The target was a DUF3303 domain-containing protein from unclassified Candidatus Bathyarchaeota.

Target sequence: MKCIWHWKWIVDPFEKNSEYNKVDAKFQKALKEHPEDFPKLSVGMHTGRGVGFRLVDGTEEQLANLVAIWAPVEDWRLEVYFEANEKSPFGKAWQKWGAT

Starting minibinder: MELIFKLKDSPEDFGDNLELYLKKVEEVAEEFNAEIKKIIVKAKDGILEITVYILTKSGNLNIFYFDVPIEEFDEEIVKRQAAYLRVLVGMFR

Every structure and binding change described here was predicted by computer rather than measured in the lab.

## Variant 1: A83F+L88I

We began on the binder's second helix, where Ala83 touched the target's Phe14, and Leu88 lay against its Trp7 and His46. The pair of edits gave a better predicted binder than the start and became the reference, the design to beat.

Phe83 reached the target's Pro13 and Asn17 as well as Phe14, and Ile88 added Trp9. Both probably improved the fit to this aromatic-rich surface, though neither could be credited alone.

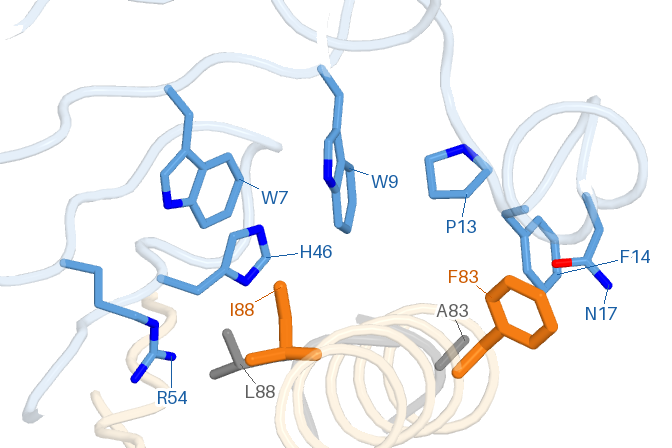
A83F and L88I near the target's Trp7, Trp9, Pro13 and Phe14, with old side chains gray, new ones orange and target residues blue. Throughout, dashed lines are the polar contacts of just the one model drawn; the discussion ignores those that don't recur across predictions.

## Variant 2: Y65N+M91F

Tyr65, on the binder's fourth strand, touched the target's Met45 and Thr47, while Met91, on the helix, touched its Trp70. For this variant, predicted binding stayed about the same, so the reference stood.

Asn65 kept the backbone hydrogen bonds to the target's strand but lost Thr47. Phe91 added the target's Tyr20 and Asp24. Either both edits mattered little, or a loss offset a gain.

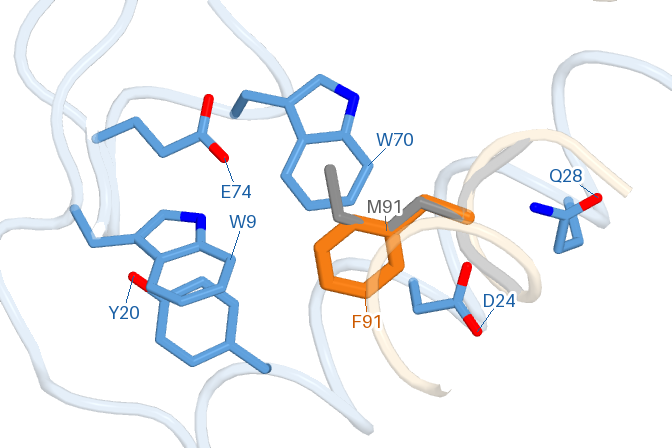
M91F near the target's Tyr20, Asp24 and Trp70.

## Variant 3: Q81I

The binder's Gln81, on the helix, rested against the target's Gly48 and hydrogen-bonded to its backbone. Computationally, Q81I bound comparably to the reference and was not kept.

Isoleucine cannot make that side-chain bond and only grazed Gly48, so the bond apparently contributed little.

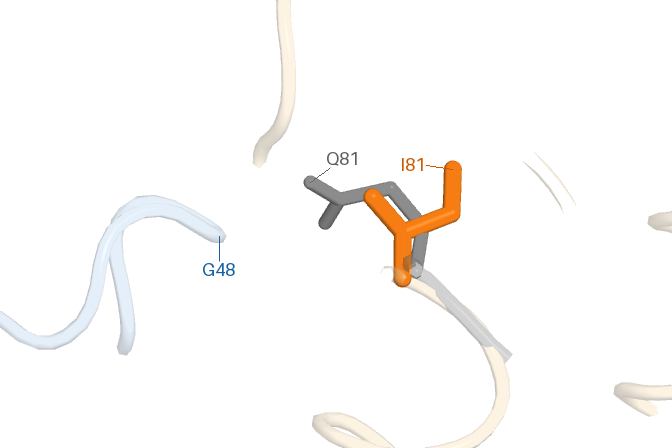
Q81I beside the target's Gly48.

## Variant 4: M91R

Back near the helix's end, the binder's Met91 touched the target's Trp70, and its backbone hydrogen-bonded to Gln28. My read on M91R was a probable gain in affinity, and it became the reference.

Arg91 kept both interactions, reached the target's Trp5 and formed a salt bridge with Glu74. Arginine likely suited this spot because its long stem can lie along tryptophan rings while its charged tip finds an acid.

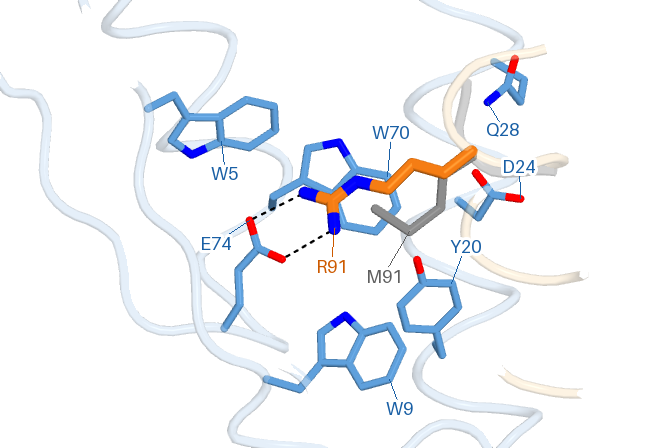
M91R near the target's Trp5, Trp70 and Glu74.

## Variant 5: N60Q

On the binder's strand, Asn60 touched the target's Leu41 and hydrogen-bonded to the backbone of Ser42. N60Q made a better predicted binder and joined the reference.

Gln60 lay against both residues and now hydrogen-bonded to the target's Arg54 instead. One extra methylene presumably gave the same amide the reach for a more useful partner.

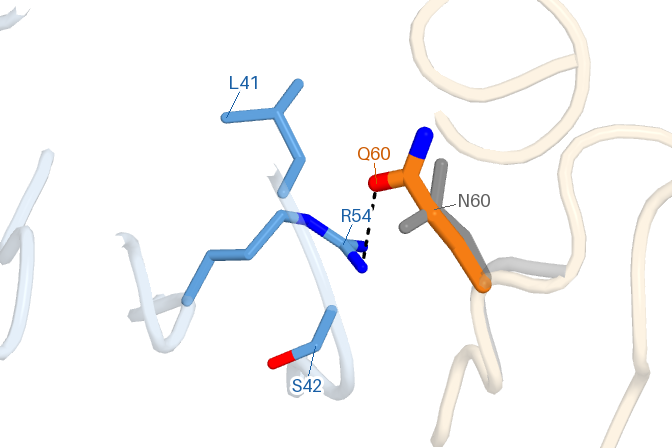
N60Q near the target's Leu41, Ser42 and Arg54.

## Variant 6: I63R

The binder's Ile63 sat against the target's Met45, its backbone paired with Gly44 and His46. With I63R, binding probably deteriorated, and the edit was dropped.

Arg63 kept those contacts, although the binder's Tyr65 lost touch with Met45. The contacts explained little, but isoleucine favors strands and may have fitted beside methionine better than a flexible, charged chain.

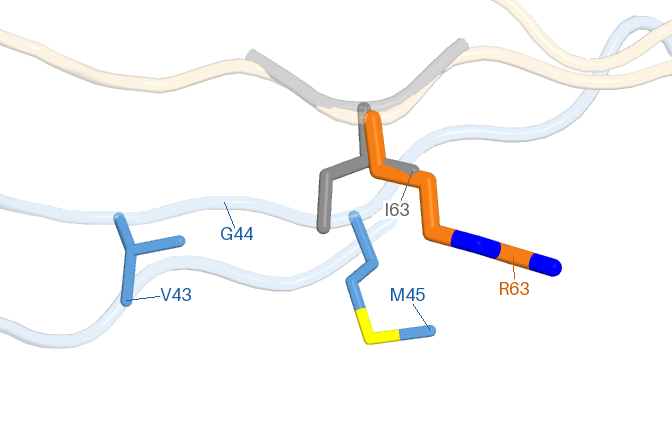
I63R near the target's Val43, Gly44 and Met45.

## Variant 7: N62D

Next door, the binder's Asn62 hydrogen-bonded to the target's Arg54. In the prediction, N62D bound less well than the reference and was set aside.

That might surprise you, because Asp62 made a salt bridge with Arg54 and a hydrogen bond to the target's His46. However, the binder's Gln60 lost the target's Ser42, and its Tyr65 lost Met45. Perhaps stripping water from a carboxylate cost more than the new bonds repaid.

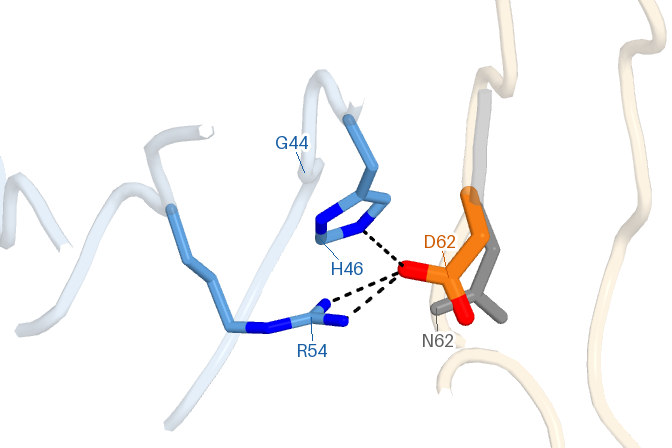
N62D near the target's His46 and Arg54.

## Variant 8: F64T

Further along the strand, the binder's Phe64 leaned on the target's His46. F64T probably made no real difference to affinity, and the reference stayed.

Thr64 hardly reached His46, but the binder's Tyr84 and Ile88 now touched it, possibly making up for the missing ring.

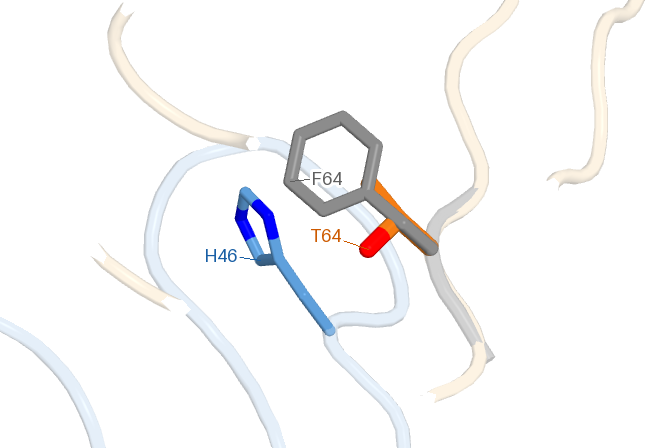
F64T beside the target's His46.

## Variant 9: F92D

At the helix's end, the binder's Phe92 nestled against the target's Trp5, Leu41 and Arg54. F92D produced a far worse predicted binder and was discarded.

Asp92 formed a salt bridge with Arg54 but gave up all the ring's packing, and the binder's Gln60 lost its bond to that arginine. A small, charged side chain was probably a poor substitute in such a hydrophobic site.

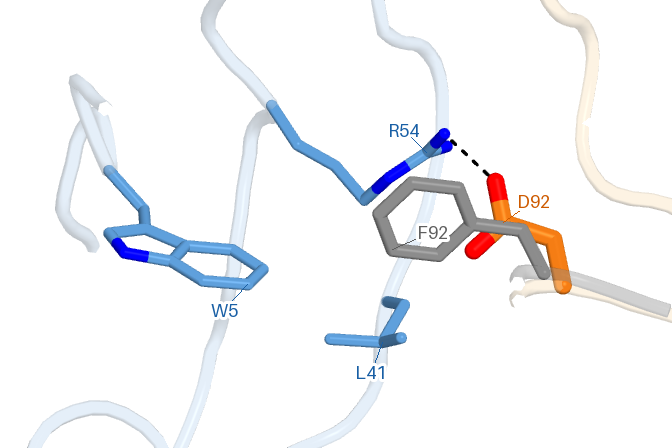
F92D near the target's Trp5, Leu41 and Arg54.

## Variant 10: I63V+R80L

The binder's Ile63 touched the target's Met45. Its Arg80, on the helix, touched Phe14 and formed salt bridges with Asp12 and Glu15 in a target loop. For this pair, binding probably weakened, so neither edit was kept.

Val63 retained the strand contacts, and Leu80 still met Phe14, but the salt bridges were gone. Losing the charge opposite an acidic loop seemed the likelier cause, though the shorter valine could have contributed.

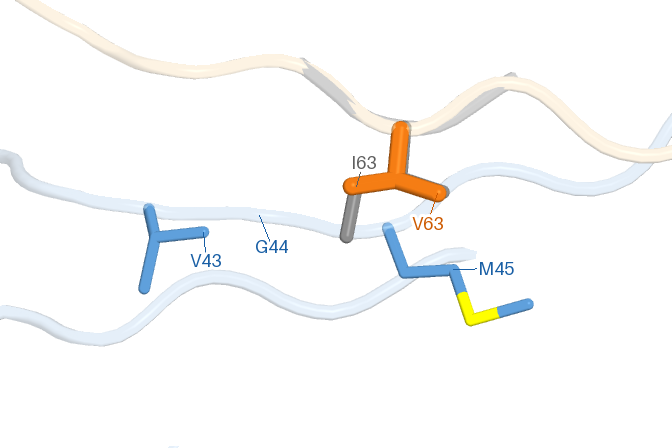
I63V near the target's Val43, Gly44 and Met45.

## Variant 11: Y84R

The binder's Tyr84, in the middle of the helix, contacted the target's Trp9, Asp12, Pro13 and Phe14, and hydrogen-bonded to Asp12. Computationally, Y84R bound much less favorably than the reference, which stayed in place.

Arg84 kept Trp9, formed a salt bridge with Asp12 and bonded to the target's Gly48 backbone, but lost Pro13 and Phe14. The binder's Arg80 also lost its salt bridges. This site seemed to need a broad ring more than another positive charge.

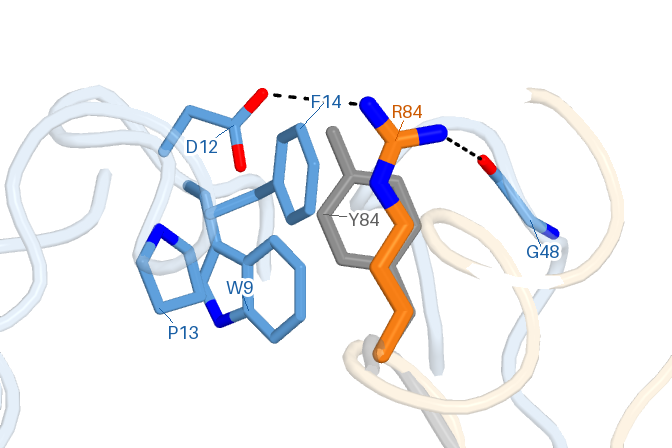
Y84R near the target's Trp9, Asp12, Pro13 and Phe14.

## Variant 12: R91Y

The binder's Arg91 lay against the target's Trp5 and Trp70 and paired with Glu74. I read R91Y as a probable loss in affinity, and arginine stayed.

Tyr91 kept Trp70 and met the target's Tyr20 and Asp24, much as phenylalanine had, but lost Trp5 and the salt bridge. Of the residues tried here, only arginine engaged Glu74, which plausibly explained its advantage.

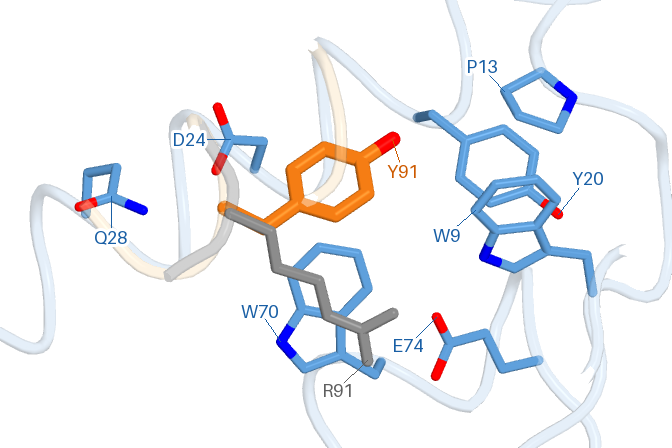
R91Y near the target's Tyr20, Asp24, Trp70 and Glu74.

## Variant 13: F64L

We returned to the binder's Phe64, whose ring rested on the target's His46. F64L brought no appreciable change in predicted binding and was not adopted.

Leu64 only brushed the histidine, and this time the helix made no new contact with it. The ring's contribution was therefore probably small to begin with.

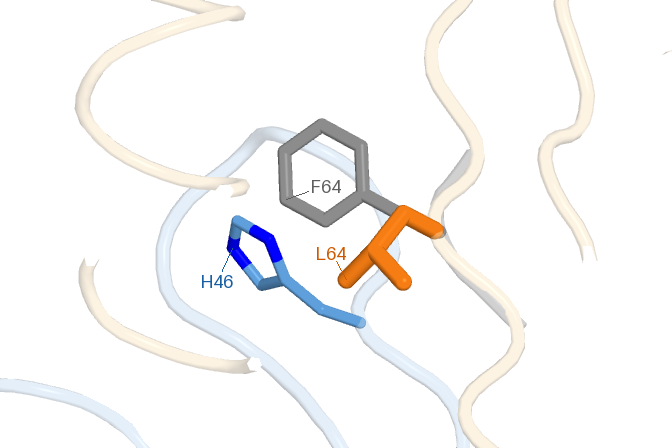
F64L beside the target's His46.

## Variant 14: F64V

Here the same binder ring, against the target's His46, gave way to valine. Binding probably persisted unchanged, and so did the reference.

Val64 scarcely met His46, while the binder's Tyr84 and Ile88 picked it up, as with threonine. Every replacement at position 64 also cost the binder's Tyr65 a backbone hydrogen bond to His46, so that loss alone was unlikely to explain the setbacks elsewhere.

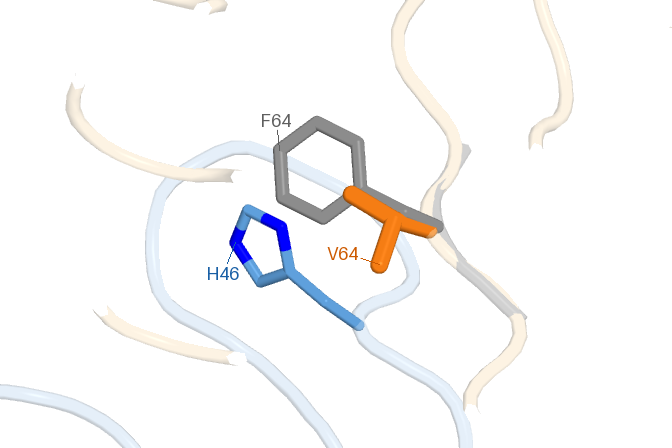
F64V beside the target's His46.

## Variant 15: N62D+F83D

The binder's Asn62 bonded to the target's Arg54, and its Phe83 covered Pro13, Phe14 and Asn17. In the model, this variant bound far less well than the reference and was dropped.

Asp62 made the same contacts as before, while Asp83 retained only Phe14. Since N62D alone had done less harm, F83D probably added to the damage, by removing hydrophobic cover and placing a negative charge near an acidic loop.

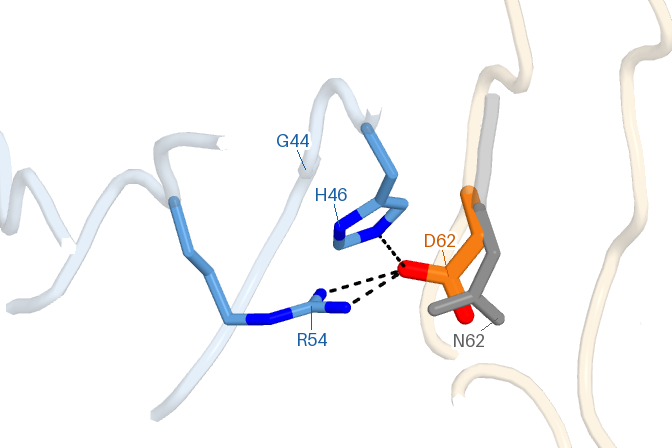
N62D near the target's Gly44, His46 and Arg54.

## Variant 16: Q60R+Y84K

The binder's Gln60 touched the target's Leu41 and Ser42 and bonded to Arg54, while its Tyr84 spanned Trp9 and the loop from Asp12 to Phe14. My reading was a probable large loss in affinity, and the reference held.

Arg60 kept only Leu41 and may have been repelled by Arg54. Lys84 kept Trp9 but left that loop for the target's Gly48. The result echoed Y84R, making the missing ring a strong suspect, although Q60R was never tried alone.

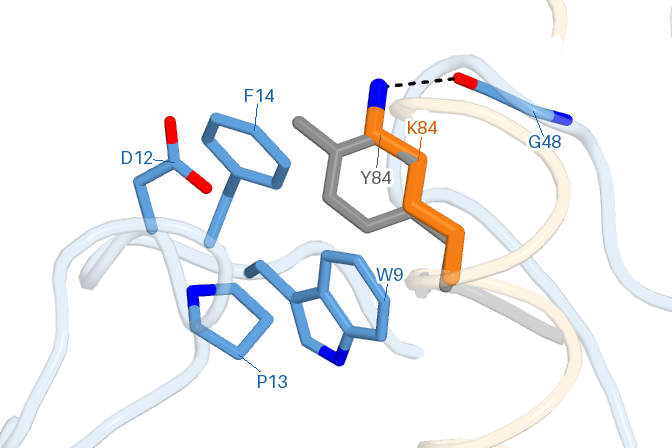
Y84K near the target's Trp9, Pro13, Phe14 and Gly48.

## Variant 17: I88W

In the current reference, the binder's Ile88 sat against the target's Trp7 and Trp9. I88W gave a worse predicted binder and was not carried forward.

Trp88 kept Trp7, lost Trp9 and spread across the target's Gly44, Met45, His46 and Arg54. It touched more of the target, but its bulk may have crowded a space better suited to a compact side chain.

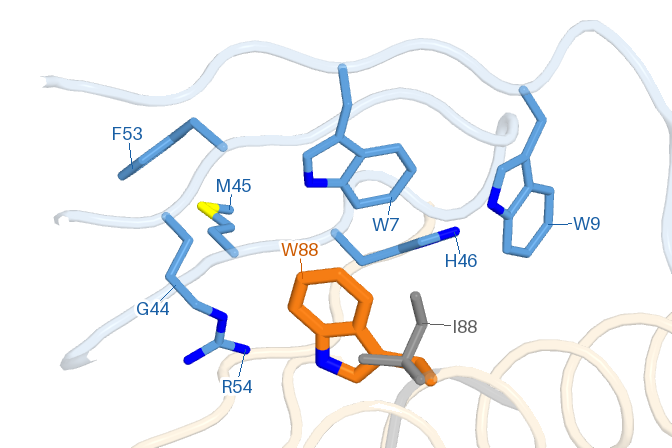
I88W near the target's Trp7, Trp9, His46 and Arg54.

## Variant 18: R80I+V87F

The binder's Arg80 paired with the target's Asp12 and Glu15, and its Val87, further along the helix, touched Trp9, Pro13 and Tyr20. With these edits, binding probably declined, and both were left behind.

Ile80 kept its contact with the target's Phe14 but made no salt bridges, and Phe87 exchanged Pro13 for Trp70. Both variants that removed Arg80 fared worse, hinting that its charge mattered, but each carried a second edit.

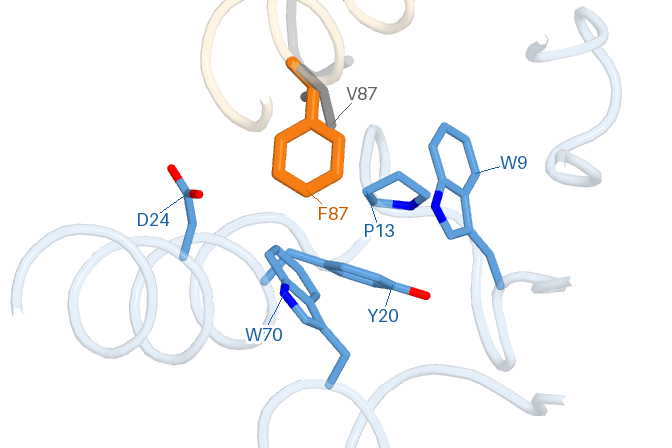
V87F near the target's Trp9, Pro13, Tyr20 and Trp70.

## What the predictions favored

The best design overall was variant 5, carrying N60Q+A83F+L88I+M91R. It was predicted to bind far better than the start, with a confidently modelled interface.

Final minibinder: MELIFKLKDSPEDFGDNLELYLKKVEEVAEEFNAEIKKIIVKAKDGILEITVYILTKSGQLNIFYFDVPIEEFDEEIVKRQAFYLRVIVGRFR

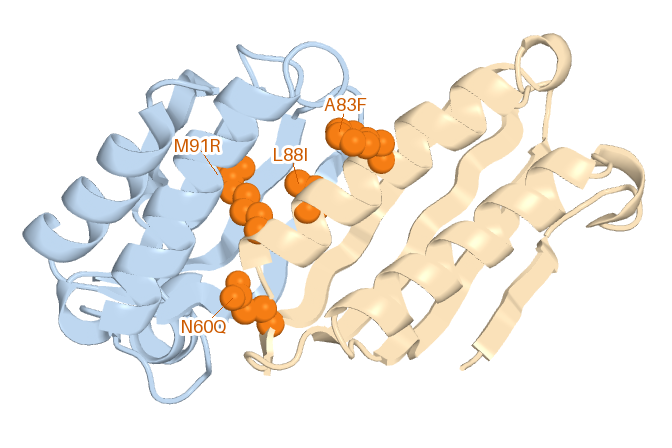
The final complex, with the target pale blue, the binder pale orange and the side chains that differ from the start shown as orange spheres.

So what did this target want? The predictions favored a binder strand, positions 60 to 65, paired backbone to backbone with the target's Gly44 and His46. On that strand they preferred neutral amides, Gln60 and Asn62, facing the target's Arg54, and Ile63 against its Met45. Binder position 64 tolerated smaller side chains, and position 81 did without its hydrogen bond.

On the binder's helix, the predictions most clearly favored rings at Tyr84, against the target's Trp9, Pro13 and Phe14, and at Phe92, against Trp5 and Leu41. A ring at 83 probably helped too, with compact hydrophobic residues at 88 and, less certainly, 87. Positive charge was favored at binder position 91, by the target's Glu74, and tentatively at 80, by its Asp12 and Glu15.

The predictions argued against tryptophan at binder position 88, arginine at 63, aspartate at 62 and, above all, swapping the rings at 84 or 92 for a charge, even when that created a salt bridge. A new salt bridge accompanied a predicted gain only where the existing packing was preserved.